# Fitting a helical minibinder to a putative pterin-4-alpha-carbinolamine dehydratase

The target is a putative bacterial pterin-4-alpha-carbinolamine dehydratase, and the binder is an 88-residue helical protein.

Target: MENKLLSSQEIQELRKSLPTWEEAEGKLVKRFKFTNFIEAFGFMTKIAIISESLSHHPEWTNIYSEVIIRLSTHDMGGITMLDYKLAKAIDAIKYE

Starting design: SVPGLKRIMRNAVKGMDAMAKGLAKKSGDPKLKKFGDNFMKKLKKKVKKTFARLPKLNTEERIAALFPLVDIGEKNLLKMIKYVKENQ

Here is the predicted structure of the unmutated complex.
């Protein structure tokens, strides 16, 4: 599985495919803002489904219509391919 | 896991049901209450049918089967919010 730390070169390359995610304190971070809580709830429900399916769960914060997702692999002390897989799956969520 | 996915979805449906009932109560409009009750009844039926299929599906298929259920709930709740806002 993709539970190994990525080299600096690998991280740099994979981040090209995730241009809207920031790197902060060893984590991939992205902020999502919605019009209301119902949209945020639906979004978080889809993330929960993906996370359970991948057996990999984010650190996240929700305040009303805003959701902040922080991804890392705590057991490895950094970012792994599994974090990138989850980030890509989250970016693929449609919320029109 | 299938039991975990079912638990997540059941809890989400309970939350959606509570939101629909809260919106209907706030509006005091029996038409909105009927709309909320009707869509939740249909959604719960679809959830039950989908749950029966989950063990036979792979990971990607399970996600594809569950996401539309979330969409149905969200879309109908948004209609209720719009109705309440337009009738304030």
């Amino acid at each position: 599985m993709e539970n190994k730390l990525l080299s600096s070169q690998e991280i740099q390359e994979l981040r090209k495919s995730l241009p809207t995610w920031e790197e902060a304190e060893g984590k991939l971070v992205k902020r999502f803002k919605f019009t209301n809580f119902i949209e945020a709830f639906g979004f978080m429900t889809k993330i929960a489904i993906i996370s359970e399916s991948l057996s990999h769960h984010p650190e996240w914060t929700n305040i009303y219509s805003e959701v902040i997702i922080r991804l890392s692999t705590h057991d490895m002390g950094g970012i792994t391919m599994l974090d990138y897989k989850l980030a890509k799956a989250i970016d693929a969520i449609k919320y029109e | 896991s299938v039991p975990g996915l079912k638990r997540i979805m059941r809890n989400a449906v309970k939350g959606m049901d509570a939101m629909a009932k809260g919106l209907a109560k706030k509006s005091g409009d029996p038409k909105l209450k009927k709309f909320g009750d009707n869509f939740m009844k249909k959604l719960k039926k679809k959830v039950k049918k989908t749950f029966a299929r989950l063990p036979k599906l792979n990971t990607e298929e399970r996600i594809a089967a569950l996401f539309p259920l979330v969409d149905i709930g969200e879309k109908n709740l948004l209609k209720m919010i719009k109705y309440v806002k337009e009738n304030q």

The binder lays its first and third helices against a largely helical stretch of the target. Helix 1 covers the target's Phe41, Ala48, Ile49 and Glu52, while helix 3 runs from its Ser53 past Lys46 to Ile38. Every structure and binding verdict here comes from computation rather than experiment. Each mutant is built on, and compared with, the best design so far: the incumbent.

## 1. Leu66→Val, Val70→Glu, Leu78→Tyr

In helix 3, Leu66 touches the target's Ile49, Val70 its Gly42, Thr45 and Lys46, and Leu78 its Ile38 and Glu39. This mutant is predicted to be a much weaker binder.

Val66 and Glu70 keep those partners, and Glu70 adds a salt bridge to Lys46, but Tyr78 finds no stable contact. Burying a carboxylate may cost more than the bridge repays.

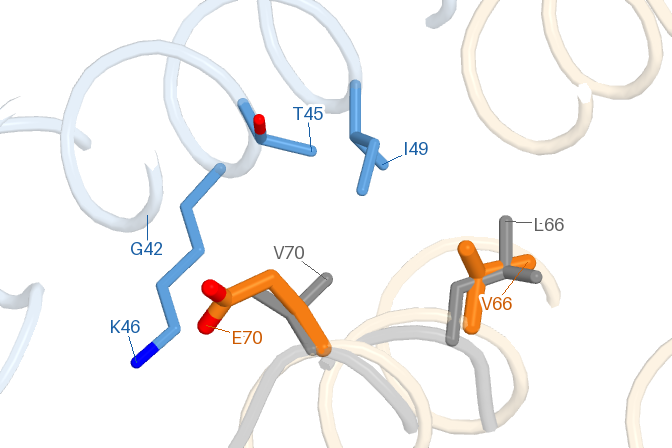
Val70→Glu and Leu66→Val beside target Gly42, Thr45, Lys46 and Ile49, with old side chains gray, new ones orange and target residues blue. These views use one predicted model apiece and draw its polar contacts as dashes; the text goes by what most predictions agree on, which may be fewer bonds.

## 2. Leu66→Phe, Leu77→Ala

Leu66 rests on target Ile49, and Leu77 on target Ile38. With these swaps, predicted binding weakens sharply.

Phe66 still meets Ile49, but Ala77 falls short of the target, and binder Ala12, Met16 and Met19 all leave target Phe41. Changes in helix 3 apparently unseat helix 1.

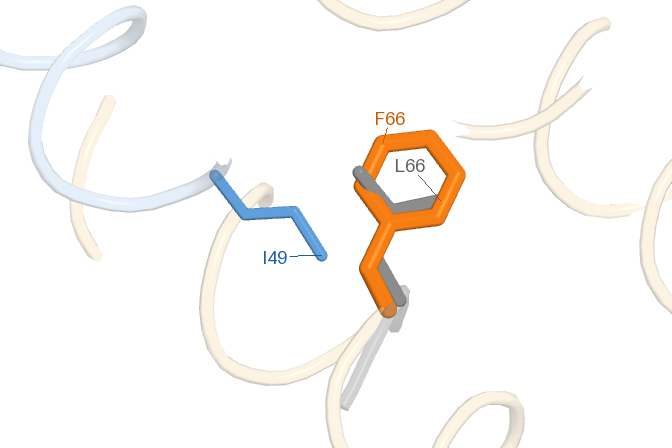
Leu66→Phe beside target Ile49.

## 3. Met19→Thr, Phe67→Tyr, Glu74→Lys

Met19 in helix 1 touches target Phe41. In helix 3, Phe67 nestles among the target's Lys46, Ile49, Ile50 and Ile93, and Glu74 sits against its like-charged Glu39. The mutant loses much of its modelled affinity.

Lys74 makes a salt bridge with Glu39, and Tyr67 hydrogen-bonds to the Lys46 backbone. However, Tyr67 gives up Ile50, and both Thr19 and binder Met16 lose Phe41. The lost packing probably outweighs the polar gains.

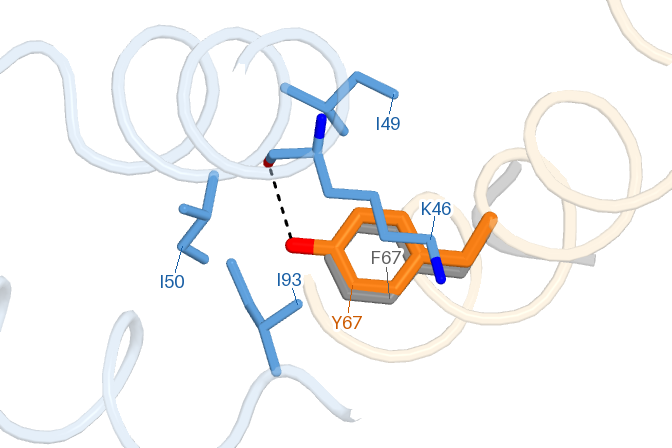
Phe67→Tyr among target Lys46, Ile49, Ile50 and Ile93.

## 4. Phe67→Ile, Glu74→Tyr, Leu78→Glu

Phe67 fills its hydrophobic pocket, Glu74 touches target Glu39, and Leu78 covers target Ile38 and Glu39. Computed affinity ends up far below the incumbent's.

Ile67 misses target Ile50 and Ile93, suggesting that hydrophobicity without reach is insufficient. Tyr74 lies on Ile38 and Gly42, while Glu78 trades packing for likely repulsion from Glu39.

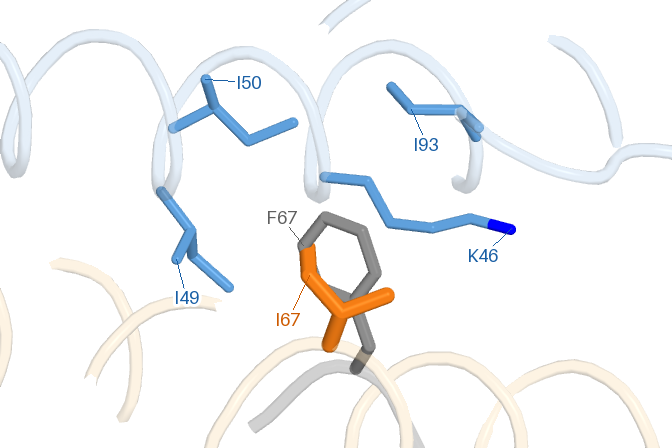
Phe67→Ile among target Lys46, Ile49, Ile50 and Ile93.

## 5. Ile8→Val

Ile8, in helix 1, leans on target Ala48 and Glu52. One would expect this mutant to bind more tightly, and it becomes the incumbent.

Valine keeps both partners. Binder Met19 now reaches target Phe37, though Ser1 loses its hydrogen bond to Glu52. Shedding a methyl group may let the helix settle better.

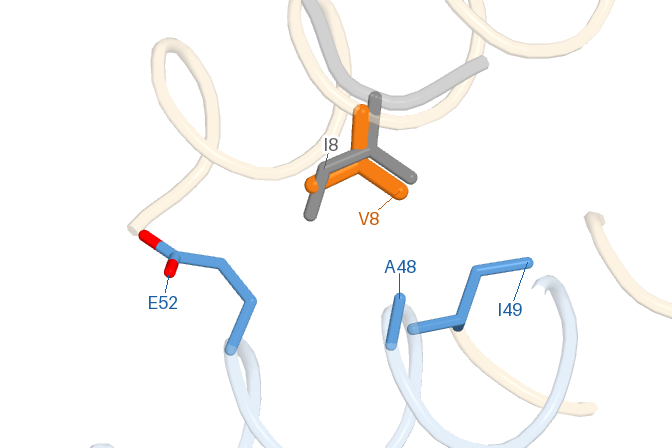
Ile8→Val beside target Ala48, Ile49 and Glu52.

## 6. Gly4→Leu, Phe67→Glu

Gly4, early in helix 1, grazes target Glu52, and Phe67 occupies the pocket around target Ile49 and Ile50. The result is a far weaker predicted binder.

Leu4 settles against Glu52, but Glu67 only skims the pocket. A carboxylate is presumably a poor substitute for a ring among isoleucines.

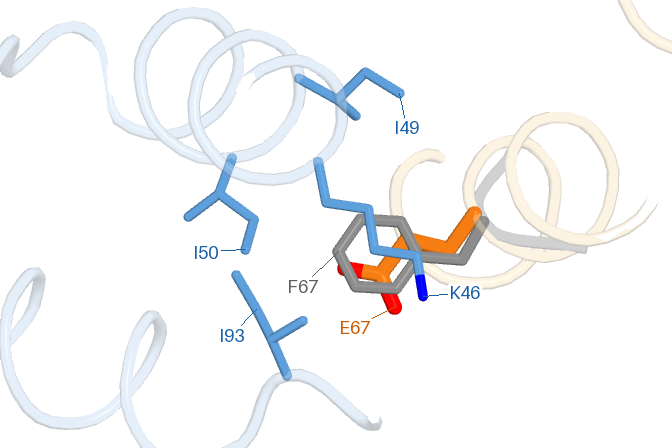
Phe67→Glu among target Lys46, Ile49, Ile50 and Ile93.

## 7. Val8→His, Met16→Phe

Val8 touches target Ala48 and Glu52, and Met16, further along helix 1, touches target Phe41. With both swaps, binding should strengthen, so they are carried forward.

His8 keeps its partners and hydrogen-bonds to Glu52, as binder Ser1 does again. Phe16 sets an aromatic ring against Phe41. Either swap could account for the gain.

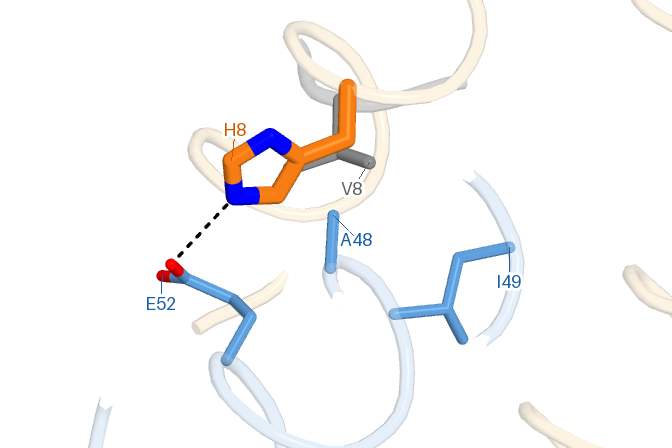
Val8→His beside target Ala48, Ile49 and Glu52.

## 8. Asn11→Phe, Phe67→Tyr, Glu74→Trp

Asn11 in helix 1 brushes target Phe41. Phe67 contacts the target's Lys46, Ile49 and Ile50, and Glu74 its Ile38 and Glu39. The mutant suffers a large loss of predicted affinity.

Phe11 engages Phe41, and Trp74 spreads as far as target Phe43 and Tyr95. Tyr67 again bonds to the Lys46 backbone and loses Ile50, which makes its hydroxyl a suspect, though it is never tested alone.

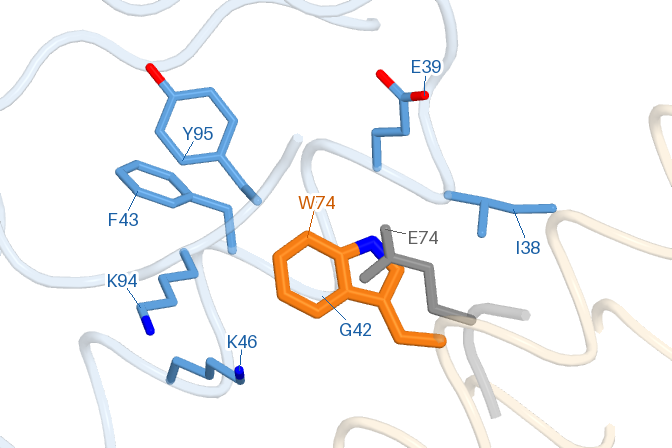
Glu74→Trp with target Ile38, Glu39, Gly42, Phe43, Lys46 and Tyr95.

## 9. Phe39→Met

The binder's Phe39, in helix 2, has no lasting contact with the target. Modelled affinity is about unchanged, and the incumbent stays.

Methionine makes no lasting contact either, and a hydrophobic exchange away from the interface seems tolerated.

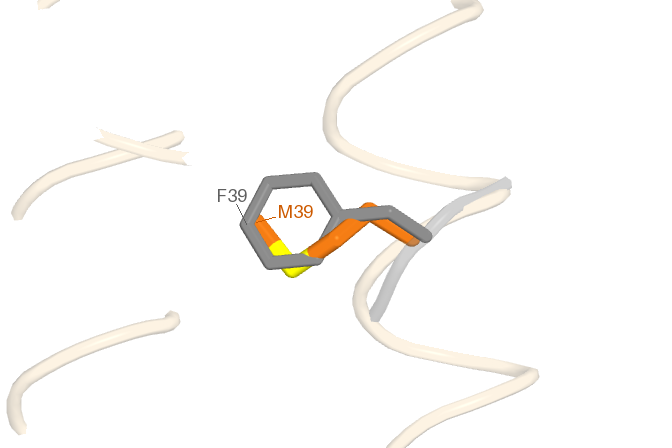
Phe39→Met, with no target residue near enough to draw.

## 10. Met19→Ser, Glu74→Leu, Leu78→Met

Met19 spans target Phe37, Ile38 and Phe41, while Glu74 and Leu78 share target Ile38 and Glu39. One would expect this mutant to bind far more weakly.

Leu74 moves onto Ile38 and Gly42, and Met78 keeps only Glu39. Ser19 merely brushes Ile38, so, as with threonine, a short polar side chain probably leaves the hydrophobic patch uncovered.

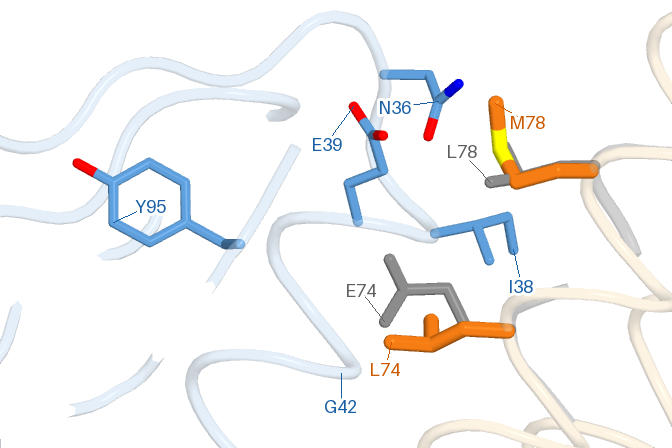
Glu74→Leu and Leu78→Met near target Asn36, Ile38, Glu39 and Gly42.

## 11. Ser1→Ala, Asp71→Gln

The N-terminal Ser1 hydrogen-bonds to target Glu52, and Asp71 in helix 3 forms a salt bridge with target Lys46. This mutant is predicted to be a weaker binder.

Both interactions dwindle to glancing contacts, as suits the loss of a hydroxyl and a charge. Binder Glu74 swings over to pair with Lys46, apparently without making up the difference.

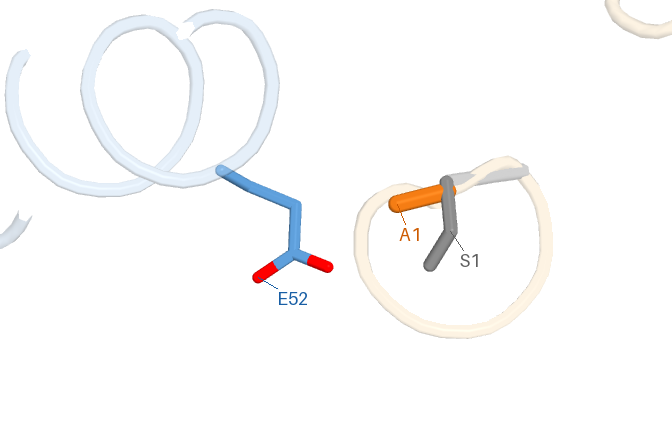
Ser1→Ala beside target Glu52.

## 12. Gly4→Ala, Ala12→Glu

Gly4 skims target Glu52, and Ala12 in helix 1 sits on target Phe41 and Thr45. With these swaps, binding should weaken greatly.

Ala4 adds little, and binder Ser1 loses its hydrogen bond. Glu12 hydrogen-bonds to Thr45 but leaves Phe41, and may be too long and charged for this snug spot.

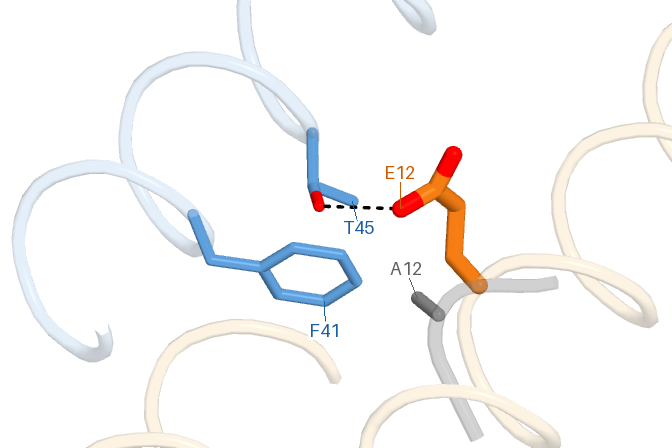
Ala12→Glu beside target Phe41 and Thr45.

## 13. Thr59→Met

Thr59, at the start of helix 3, only just reaches target Ser53. The mutant roughly keeps its predicted affinity and is not adopted.

Met59 lies on target Ser53 and Leu54, but extra contact at this edge seems to be worth little.

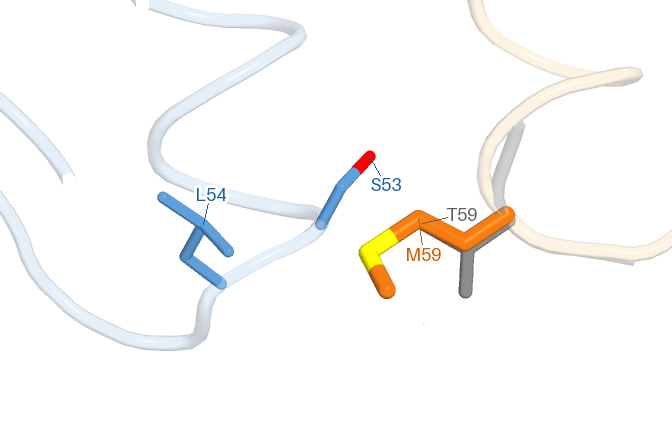
Thr59→Met beside target Ser53 and Leu54.

## 14. His8→Val, Asn58→Thr, Pro68→Lys

His8 touches target Ala48 and hydrogen-bonds to target Glu52. Asn58, in a loop, and Pro68, in helix 3, have no stable target partners. Computed affinity improves, giving a new incumbent.

Val8 keeps only Ala48, and neither Thr58 nor Lys68 engages the target, so the contacts do not explain the gain. Removing a proline might steady helix 3, but that swap is not isolated.

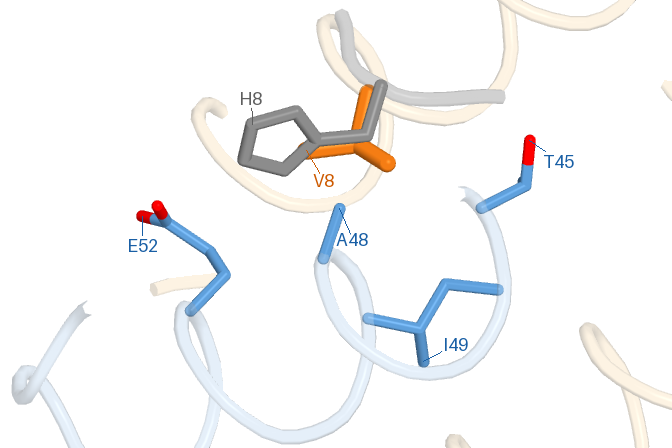
His8→Val beside target Thr45, Ala48, Ile49 and Glu52.

## 15. Gly4→Tyr, Val8→Phe

Gly4 lies lightly against target Glu52, and Val8 rests on target Ala48. One would expect much weaker binding from this mutant.

Tyr4 meets Glu52 and Phe8 covers target Thr45, Ala48 and Ile49, yet binder Ala12 loses Thr45. The added rings may prop helix 1 away from the surface.

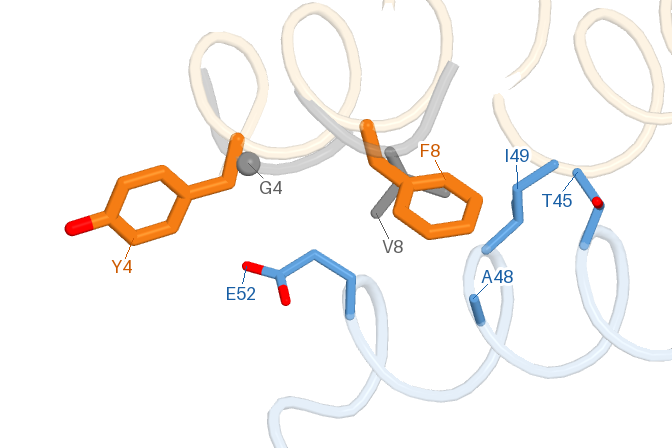
Val8→Phe and Gly4→Tyr beside target Thr45, Ala48, Ile49 and Glu52.

## 16. Leu5→Ala, Asp71→Tyr

Leu5 in helix 1 covers target Ile49 and Glu52, and Asp71 pairs with target Lys46. The mutant is a far weaker binder in the model.

Ala5 cannot reach Ile49, and Tyr71 only grazes target Glu96. Binder Glu74 again takes over Lys46. Losing both the packing and the original salt bridge probably explains the drop.

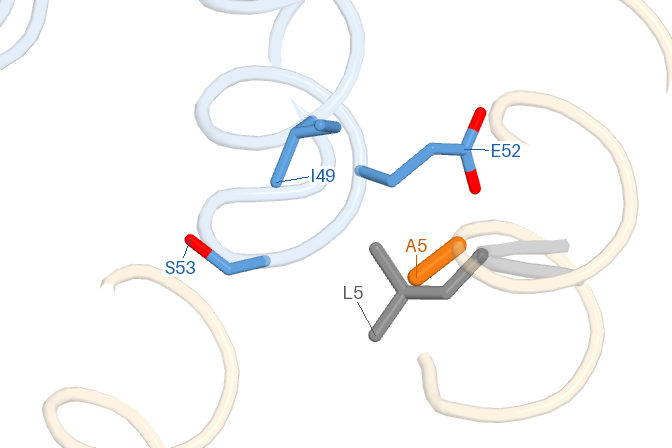
Leu5→Ala near target Ile49, Glu52 and Ser53.

## 17. Leu78→Met

Leu78 lies on target Ile38 and Glu39. With this swap, binding should stay about the same, and the incumbent stands.

Met78 keeps Ile38 and trades Glu39 for target Asn36. This tolerance suggests that mutant 10 suffered mainly from its other swaps.

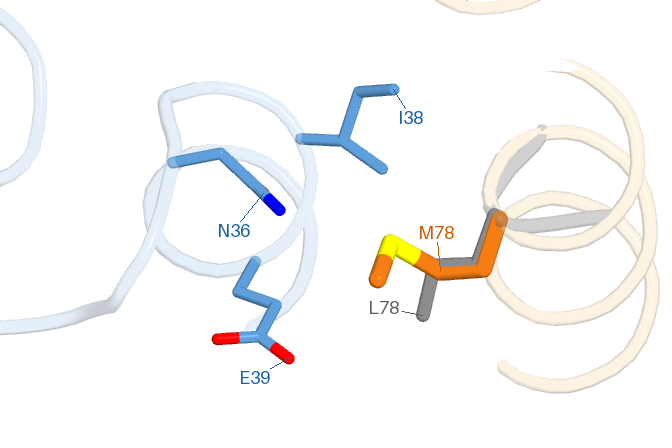
Leu78→Met beside target Asn36, Ile38 and Glu39.

## The resulting design

The overall best is mutant 14, which differs from the start by Ile8→Val, Met16→Phe, Asn58→Thr and Pro68→Lys. It is predicted to bind far better than the starting design, with a confidently modelled interface.

Final design: SVPGLKRVMRNAVKGFDAMAKGLAKKSGDPKLKKFGDNFMKKLKKKVKKTFARLPKLTTEERIAALFKLVDIGEKNLLKMIKYVKENQ

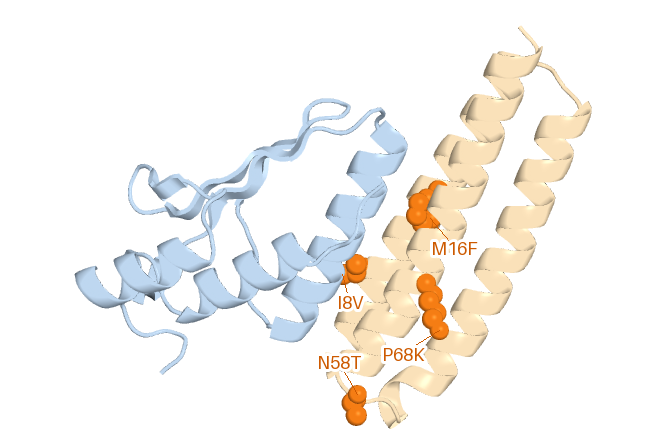
The final complex, with the target pale blue, the binder pale orange and side chains that differ from the start shown as orange spheres.

## What this target wants

The predictions favor close hydrophobic coverage by both helices, though most positions were changed only in combination. On helix 1, that means leucine at 5 against target Ile49, compact residues at 8 and 12, and long or aromatic nonpolar side chains at 16 and 19 around target Phe41. On helix 3, they favor phenylalanine at 67 reaching target Ile50, aliphatic residues at 66, 70 and 77, and leucine or methionine at 78 over target Ile38.

Among polar contacts, the models favor keeping Asp71 paired with target Lys46, while Ser1's bond to target Glu52 appears less essential. No mutant replacing the binder's Glu74 comes out ahead, despite its like-charged neighbor.

They argue against charges at binder positions 12, 67, 70 and 78, short side chains at 5, 19 and 77, and combined bulk at 4 and 8. A new hydrogen bond or salt bridge seldom appears to repay lost packing.